User: The target is a beta-lactamase hydrolase-like protein from Fundidesulfovibrio: MTDPDILNFVRLDDRLACAGQPLPGHFPLLAARGFRAVVNLATEASTGHLPGEAALCRAEGLDFSWIPVPWDAPTSGDFQAFEAWLAPRRAGHVLVHCAKNWRASLFCALYRVLHEGRDPEKAREDVLEVWEPDAAWSALAREVLASRGRDPFLP

The starting minibinder is: SRELRRRLLRLIDELVRILSALPDSAGEHGGYSFAYLRGRMEEYRRRASEHPEEVPELVIPVEAYLAYAKRMAAASPAEWARGAFYS

The predicted pose of the binder on its target:
């Protein structure tokens, strides 16, 4: 019914959402709203870093993984790790988050274009509703798409 | 382990006390209800009694909830409204 009011939260479909860093009290709400899995793409240095997030998730029965993606040096390998994590969990209800939903929104958009038939123009709009990727992140997205024979969808 | 359980229960008691002294609107600005979180703490008490092996894993989240509640209690209503707790 109502999604948790997490920083910069975006509902992508009935089983996938992306967001910024949840507060401690959000984890019980995520569980109550039927989320089954959470991945954190931020790093220890990221704004709002929450020590013990794994324990917060575990206490509420949420499947948690931490795949830190450095803000200043993201790689296609980081995206591949995310893909490998998400694919077996995609049938459940998943939250992908980072600090401000910048990394998360972009990785989700790439995944949905590559694996789920999301129209690239709509995927572009999904990202732009959250942020305008800088040159490094746009270049990463182009590299990921090009390696799969796909045209870029970000400026 | 009995000592750790006593510590957990003291942390829950303190957390519930702080949350009960704050207006519900402070928690709603953080995207959850303090009444809901107090209810979860009653469930944590039950789990600590019925599943003592879980106690170490419950201490960490209760400490995080308590740190957050203390920040809310030290802040002004204007700071709650501006989402100061994300920065």
């Amino acid at each position: 019914m109502t999604d948790p009011d997490i920083l910069n939260f975006v509902r992508l479909d009935d089983r996938l959402a992306c967001a910024g860093q949840p507060l401690p009290g959000h984890f019980p709400l995520l569980a109550a709203r039927g989320f089954r899995a959470v991945v954190n793409l931020a790093t220890e240095a990221s704004t709002g870093h929450l020590p013990g997030e794994a324990a917060l998730c575990r206490a509420e029965g949420l499947d948690f993984s931490w795949i830190p993606v450095p803000w200043d040096a993201p790689t296609s390998g980081d995206f591949q790790a995310f893909e490998a994590w998400l694919a077996p969990r995609r049938a459940g209800h998943v939250l992908v988050h980072c600090a401000k939903n910048w990394r998360a929104s972009l990785f989700c958009a790439l995944y949905r274009v590559l694996h789920e038939g999301r129209d690239p123009e709509k995927a572009r709009e999904d990202v732009l509703e959250v942020w305008e990727p800088d040159a490094a992140w746009s270049a990463l997205a182009r590299e990921v798409l090009a390696s799969r024979g796909r045209d870029p969808f970000l400026p | 382990s009995r000592e750790l359980r006593r510590r957990l229960l003291r942390l829950i008691d303190e957390l519930v006390r702080i949350l009960s002294a704050l207006p519900d609107s402070a928690g709603e600005h953080g995207g959850y209800s303090f009444a809901y979180l107090r209810g979860r703490m009653e469930e944590y008490r039950r789990r600590a009694s019925e599943h003592p092996e879980e106690v170490p894993e419950l201490v960490i989240p209760v400490e995080a909830y308590l740190a957050y509640a203390k920040r809310m209690a030290a802040a002004s209503p204007a700071e709650w409204a501006r989402g100061a707790f994300y920065s």

How does it sit on the target?

Advisor: Every structure and binding outcome here is computed, not measured. The binder mainly covers two helical patches. Its Y32, Y36, Y65 and Y68 lie against target residues from L23 to L29, while its I60, P61 and A64 cover target A55 and L56. Binder R40 and Y44 engage target E60, binder E57 pairs with target R58, and binder Y86 reaches target L7 and L23.

User: Is combining L58R, Y65E, F85K and Y86V neutral for binding?

Advisor: No, it's predicted to be detrimental. Binder Y65 and Y86 normally rest on largely nonpolar surfaces, while L58 and F85 only graze the target. The variant has no reliable pose. Losing aromatic packing may matter, but no single change can be blamed.

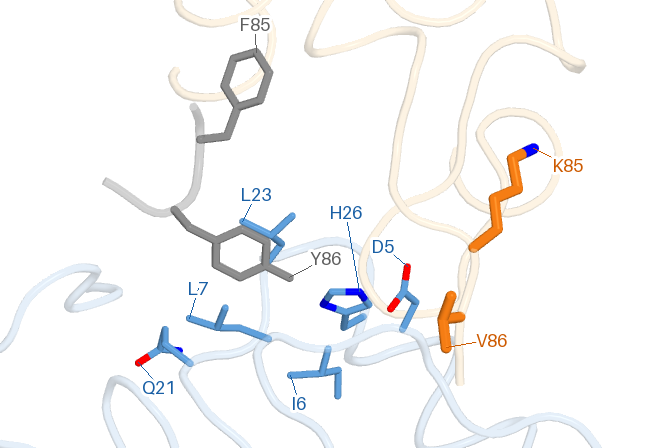
Y86V and F85K overlaid on the earlier pose near target L7 and L23, with old side chains gray, new ones orange and target residues blue. In every panel, a dashed line is a polar contact in that particular model; the discussion ignores those that don't recur across predictions.

User: Is binding preserved with Y86N?

Advisor: No, predicted binding falls sharply, leaving no dependable pose. This loop tyrosine lies against target L7 and L23 and hydrogen-bonds to the L7 backbone. Asparagine is probably too small and polar to replace it.

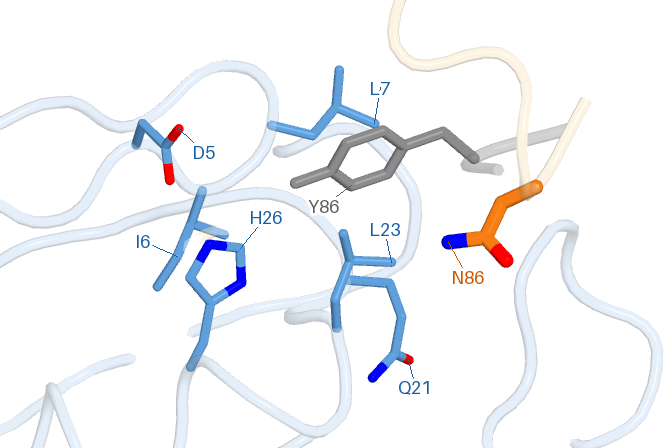
Y86N near target L7, Q21 and L23.

User: Would Y36W tighten or loosen the grip?

Advisor: Loosen it greatly, by prediction. Binder Y36, in helix 3, touches target P28 and hydrogen-bonds to its backbone. Tryptophan may be too bulky there, though the variant's placement is too uncertain to tell.

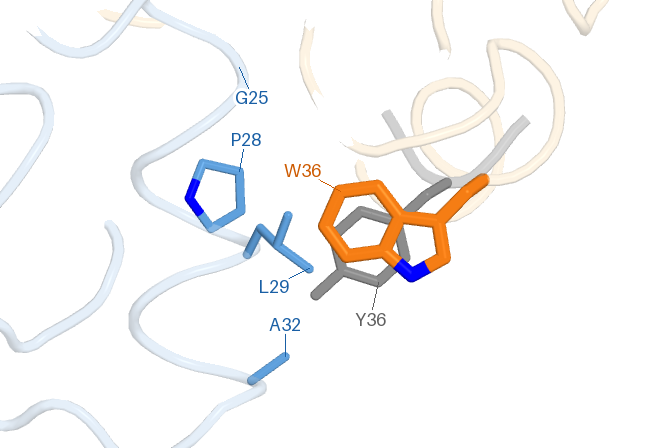
Y36W near target P28 and L29.

User: Would L9R, H29A, W80A and Y86F together be worth keeping?

Advisor: No, modelled binding declines and the pose becomes uncertain. Of these binder residues, only Y86 steadily touches the target, and phenylalanine lacks its hydrogen-bonding hydroxyl. The other changes might instead disturb the binder's fold.

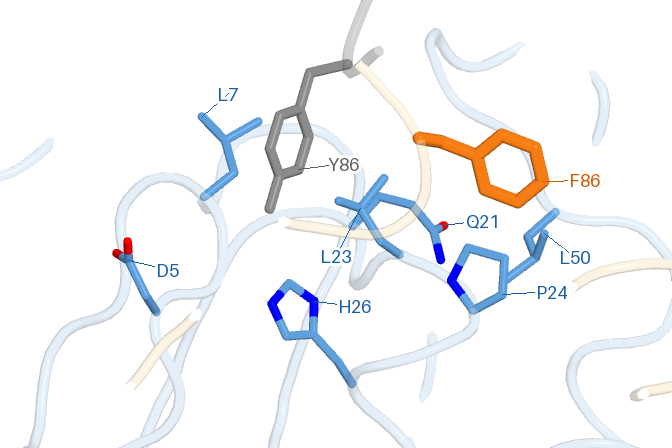
Y86F overlaid on the earlier pose near target L7, Q21 and L23.

User: What is the expected outcome of Y36H?

Advisor: Much stronger predicted binding, making this the running best. Histidine keeps tyrosine's packing and backbone hydrogen bond at target P28 and also touches L29. Binder Y32 gains a bond to the target G25 backbone, while binder Y86 loses its bond to target L7. Given the tryptophan result, this site seems to suit a compact ring that can donate a hydrogen bond.

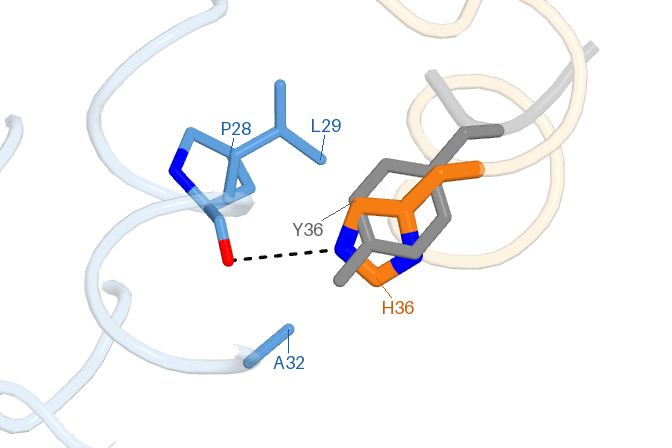
Y36H beside target P28, L29 and A32.

User: Does adding Y32V improve binding, or is it a liability?

Advisor: Neither; it's computed to be about neutral and isn't kept. Valine loses tyrosine's hydrogen bond to target G25 and its contact with P24, but still touches L23 and G25 and adds H26. The ring appears dispensable in this binder loop.

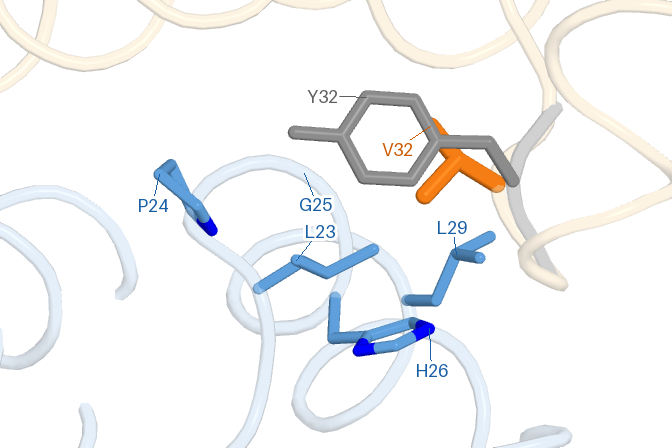
Y32V beside target L23, G25 and H26.

User: Is the set R40A, E57Q, I60P and Y68E neutral?

Advisor: No, it's predicted to be highly detrimental, with no trustworthy pose. It removes the salt bridges to target E60 and R58, puts proline into helix 4 opposite target A55, and replaces a ring on target L23 with a charge. Any of these could contribute.

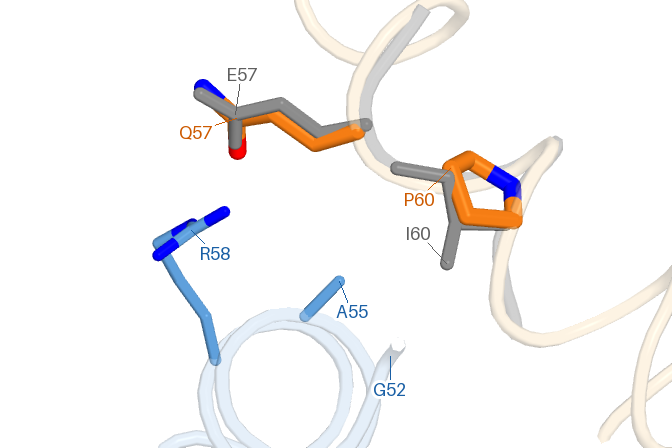
E57Q and I60P overlaid on the earlier pose near target A55 and R58.

User: Does binding survive G30A?

Advisor: It's predicted to survive and improve, so G30A joins the running best. Either residue hydrogen-bonds to target H26 through its own backbone. Nearby contacts show gains and losses that don't clearly explain the result. Alanine may steady binder helix 2 better than flexible glycine.

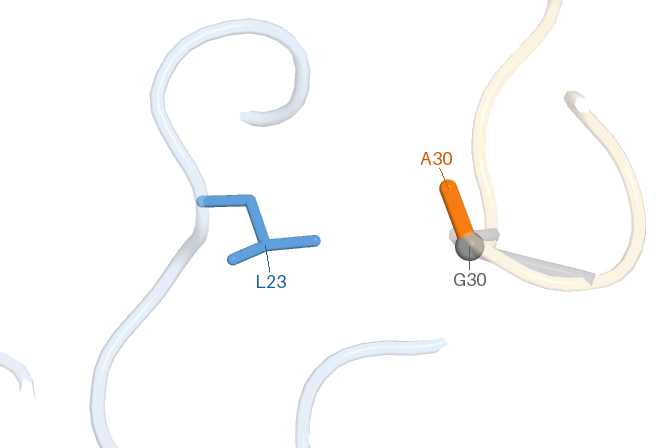
G30A with target L23.

User: Would P61A tighten or loosen the hold?

Advisor: Tighten it, according to the prediction, and it's carried forward. Alanine keeps proline's contacts with target A55 and L56 but not A59. Binder Y44 now meets target A59, and binder E57 settles against target A55 and R58. Removing proline plausibly lets helix 4 sit better.

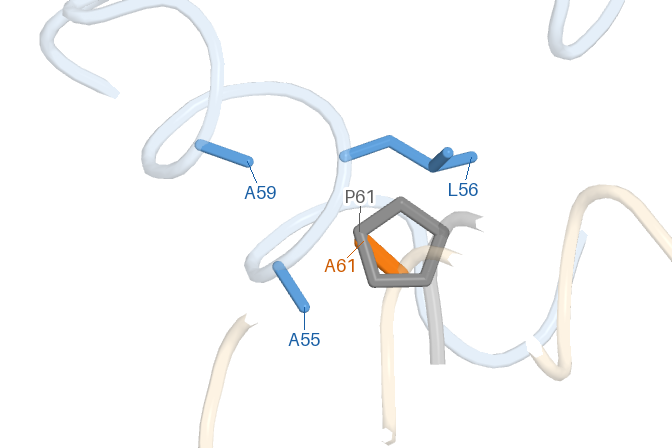
P61A beside target A55, L56 and A59.

User: Would R2E, Y32V, Y68F and A75M be worth adopting together?

Advisor: Yes, computed binding improves, and all four enter the running best. Binder F68 retains tyrosine's packing against target L23 and P24. Binder V32 keeps only target G25, dropping L23 and H26, while the binder's G31 backbone gains a hydrogen bond to that histidine. Binder positions 2 and 75 make no lasting contact either way. The trial doesn't isolate which change helps.

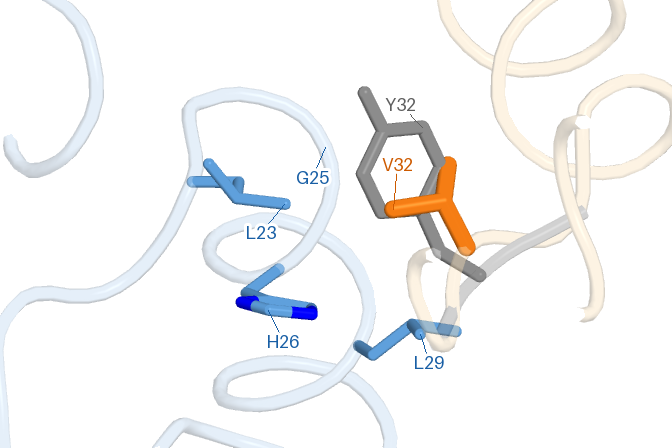
Y32V near target L23, G25 and H26.

User: What should be expected from Y44R?

Advisor: Greatly diminished predicted binding. Binder Y44 lies against target A59 and E60 and hydrogen-bonds to E60. Arginine still touches A59 and forms a salt bridge with E60, but contacts with target H26, P28 and L29 are lost elsewhere. The ring may position helix 3 in a way that charge pairing cannot.

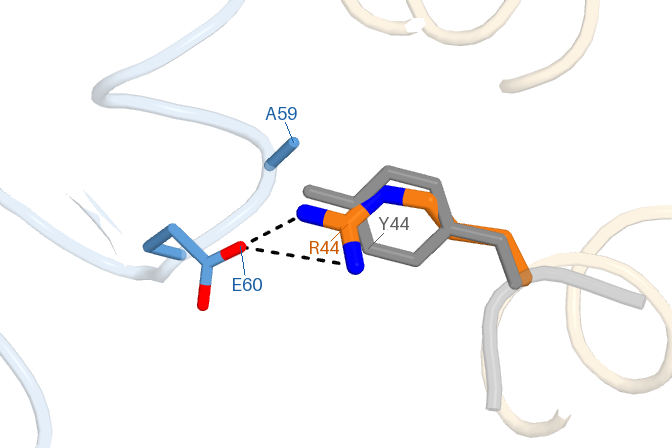
Y44R beside target A59 and E60.

User: Is E57D a help or a liability?

Advisor: Neither; predicted binding barely moves, so E57 stays. The shorter acid keeps the salt bridge to target R58 and the packing against A55 and R58, suggesting that exact length matters little.

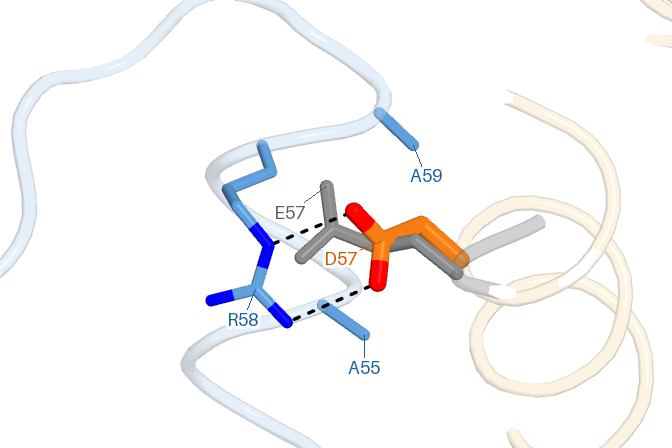
E57D beside target A55 and R58.

User: Is Y65E alone a neutral change?

Advisor: Yes, roughly neutral in the prediction, and Y65 stays. Glutamate keeps contact with target P24 and L56, loses P28, and hydrogen-bonds to the G25 backbone, which may offset losing the ring. This hints that other changes hurt the first trial, although the background differs.

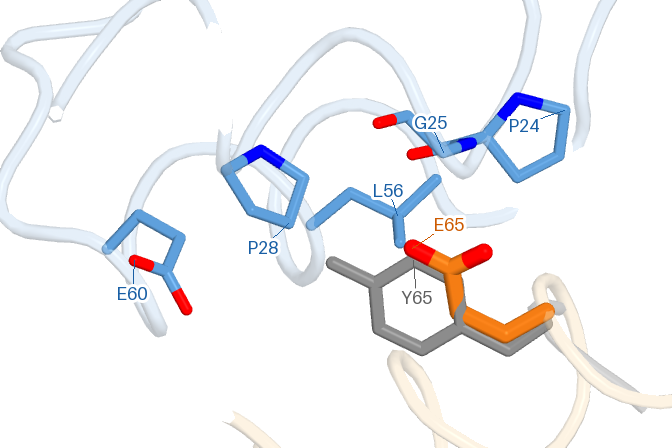
Y65E among target P24, G25, P28 and L56.

User: Is binding preserved with F68W?

Advisor: Yes, modelled binding is essentially preserved, and the running best stands. Tryptophan covers target L23 and P24 as phenylalanine does and adds G25, while binder G31 loses its bond to target H26. There seems to be room for a larger ring but no benefit.

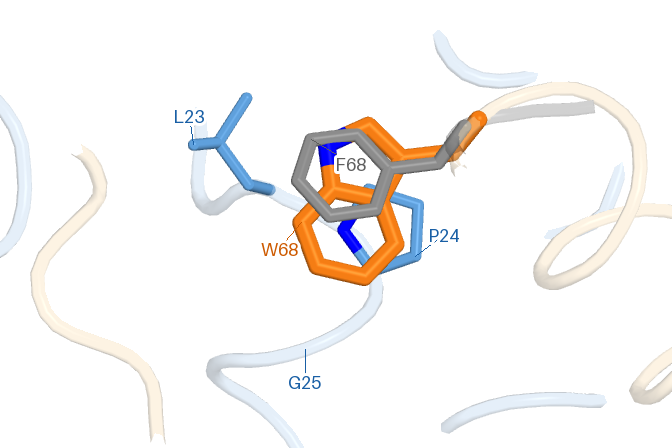
F68W beside target L23, P24 and G25.

User: Would G31S tighten or loosen the grip?

Advisor: It's predicted to loosen it. Serine trades glycine's backbone hydrogen bond to target H26 for a bond to target D5. Binder H36 also loses its packing against target P28 and L29, and binder Y86 its bond to target Q21. Glycine may allow a loop shape that supports those contacts.

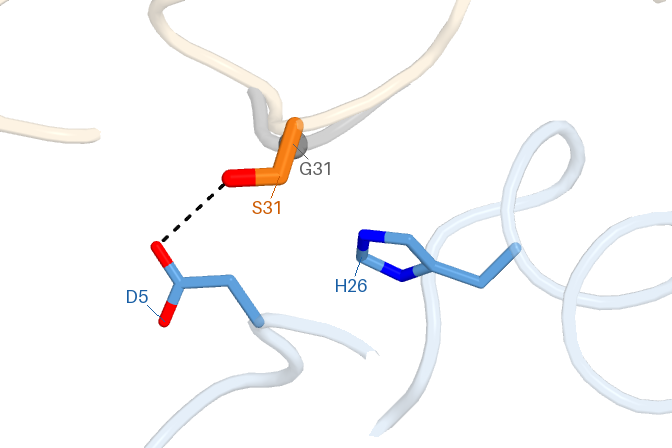
G31S near target D5 and H26.

User: Would V32K, Y44F, E57R and Y65Q be worth keeping as a set?

Advisor: No, predicted binding declines steeply, and no reliable pose emerges. Y44F removes the hydroxyl that bonds to target E60, and E57R may repel target R58. V32K and Y65Q alter side chains that rest on target G25 and P24, respectively. Their effects can't be separated.

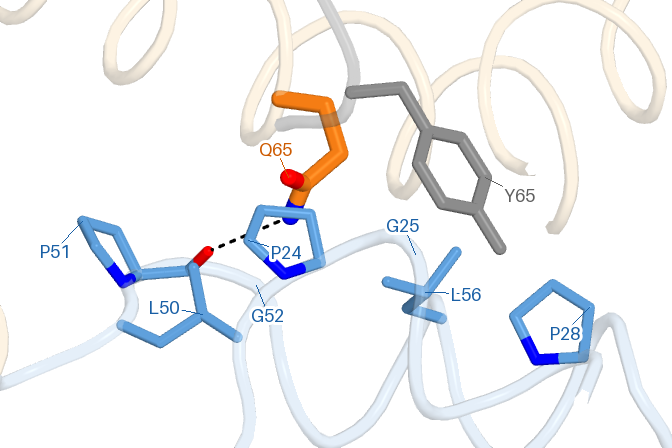
Y65Q near target P24, P28 and L56.

User: Which design ranks best overall?

Advisor: The one carrying R2E, G30A, Y32V, Y36H, P61A, Y68F and A75M, predicted to bind far better than the start: SEELRRRLLRLIDELVRILSALPDSAGEHAGVSFAHLRGRMEEYRRRASEHPEEVPELVIAVEAYLAFAKRMAAMSPAEWARGAFYS

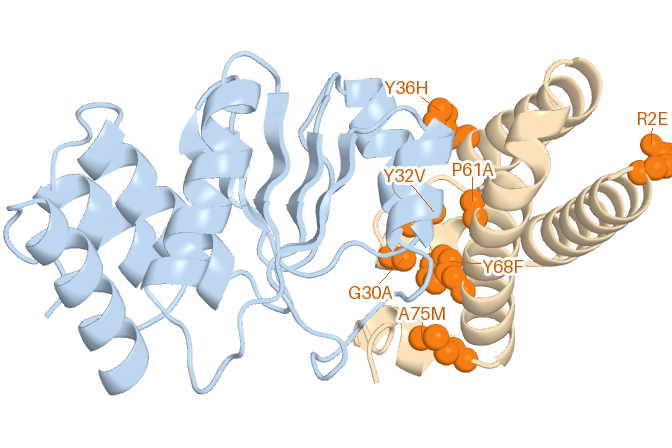
The final complex, with the target pale blue, the binder pale orange and side chains that differ from the start as orange spheres.

User: What does this target want from a binder?

Advisor: The predictions favor compact histidine at binder position 36, against target P28 and L29, and a binder A30–G31 backbone that hydrogen-bonds to target H26. They favor alanine over proline at binder position 61, facing target A55 and L56. Binder R40 and Y44 hold target E60, and either acid at binder position 57 pairs with target R58. Aromatic rings at binder positions 68 and 86 cover the surface around target L23, while binder positions 32 and 65 tolerate valine and glutamate, respectively.

On the binder, the predictions argue against tryptophan at 36, serine at 31, arginine at 44, a small polar residue at 86, and combined changes that strip away the salt bridges.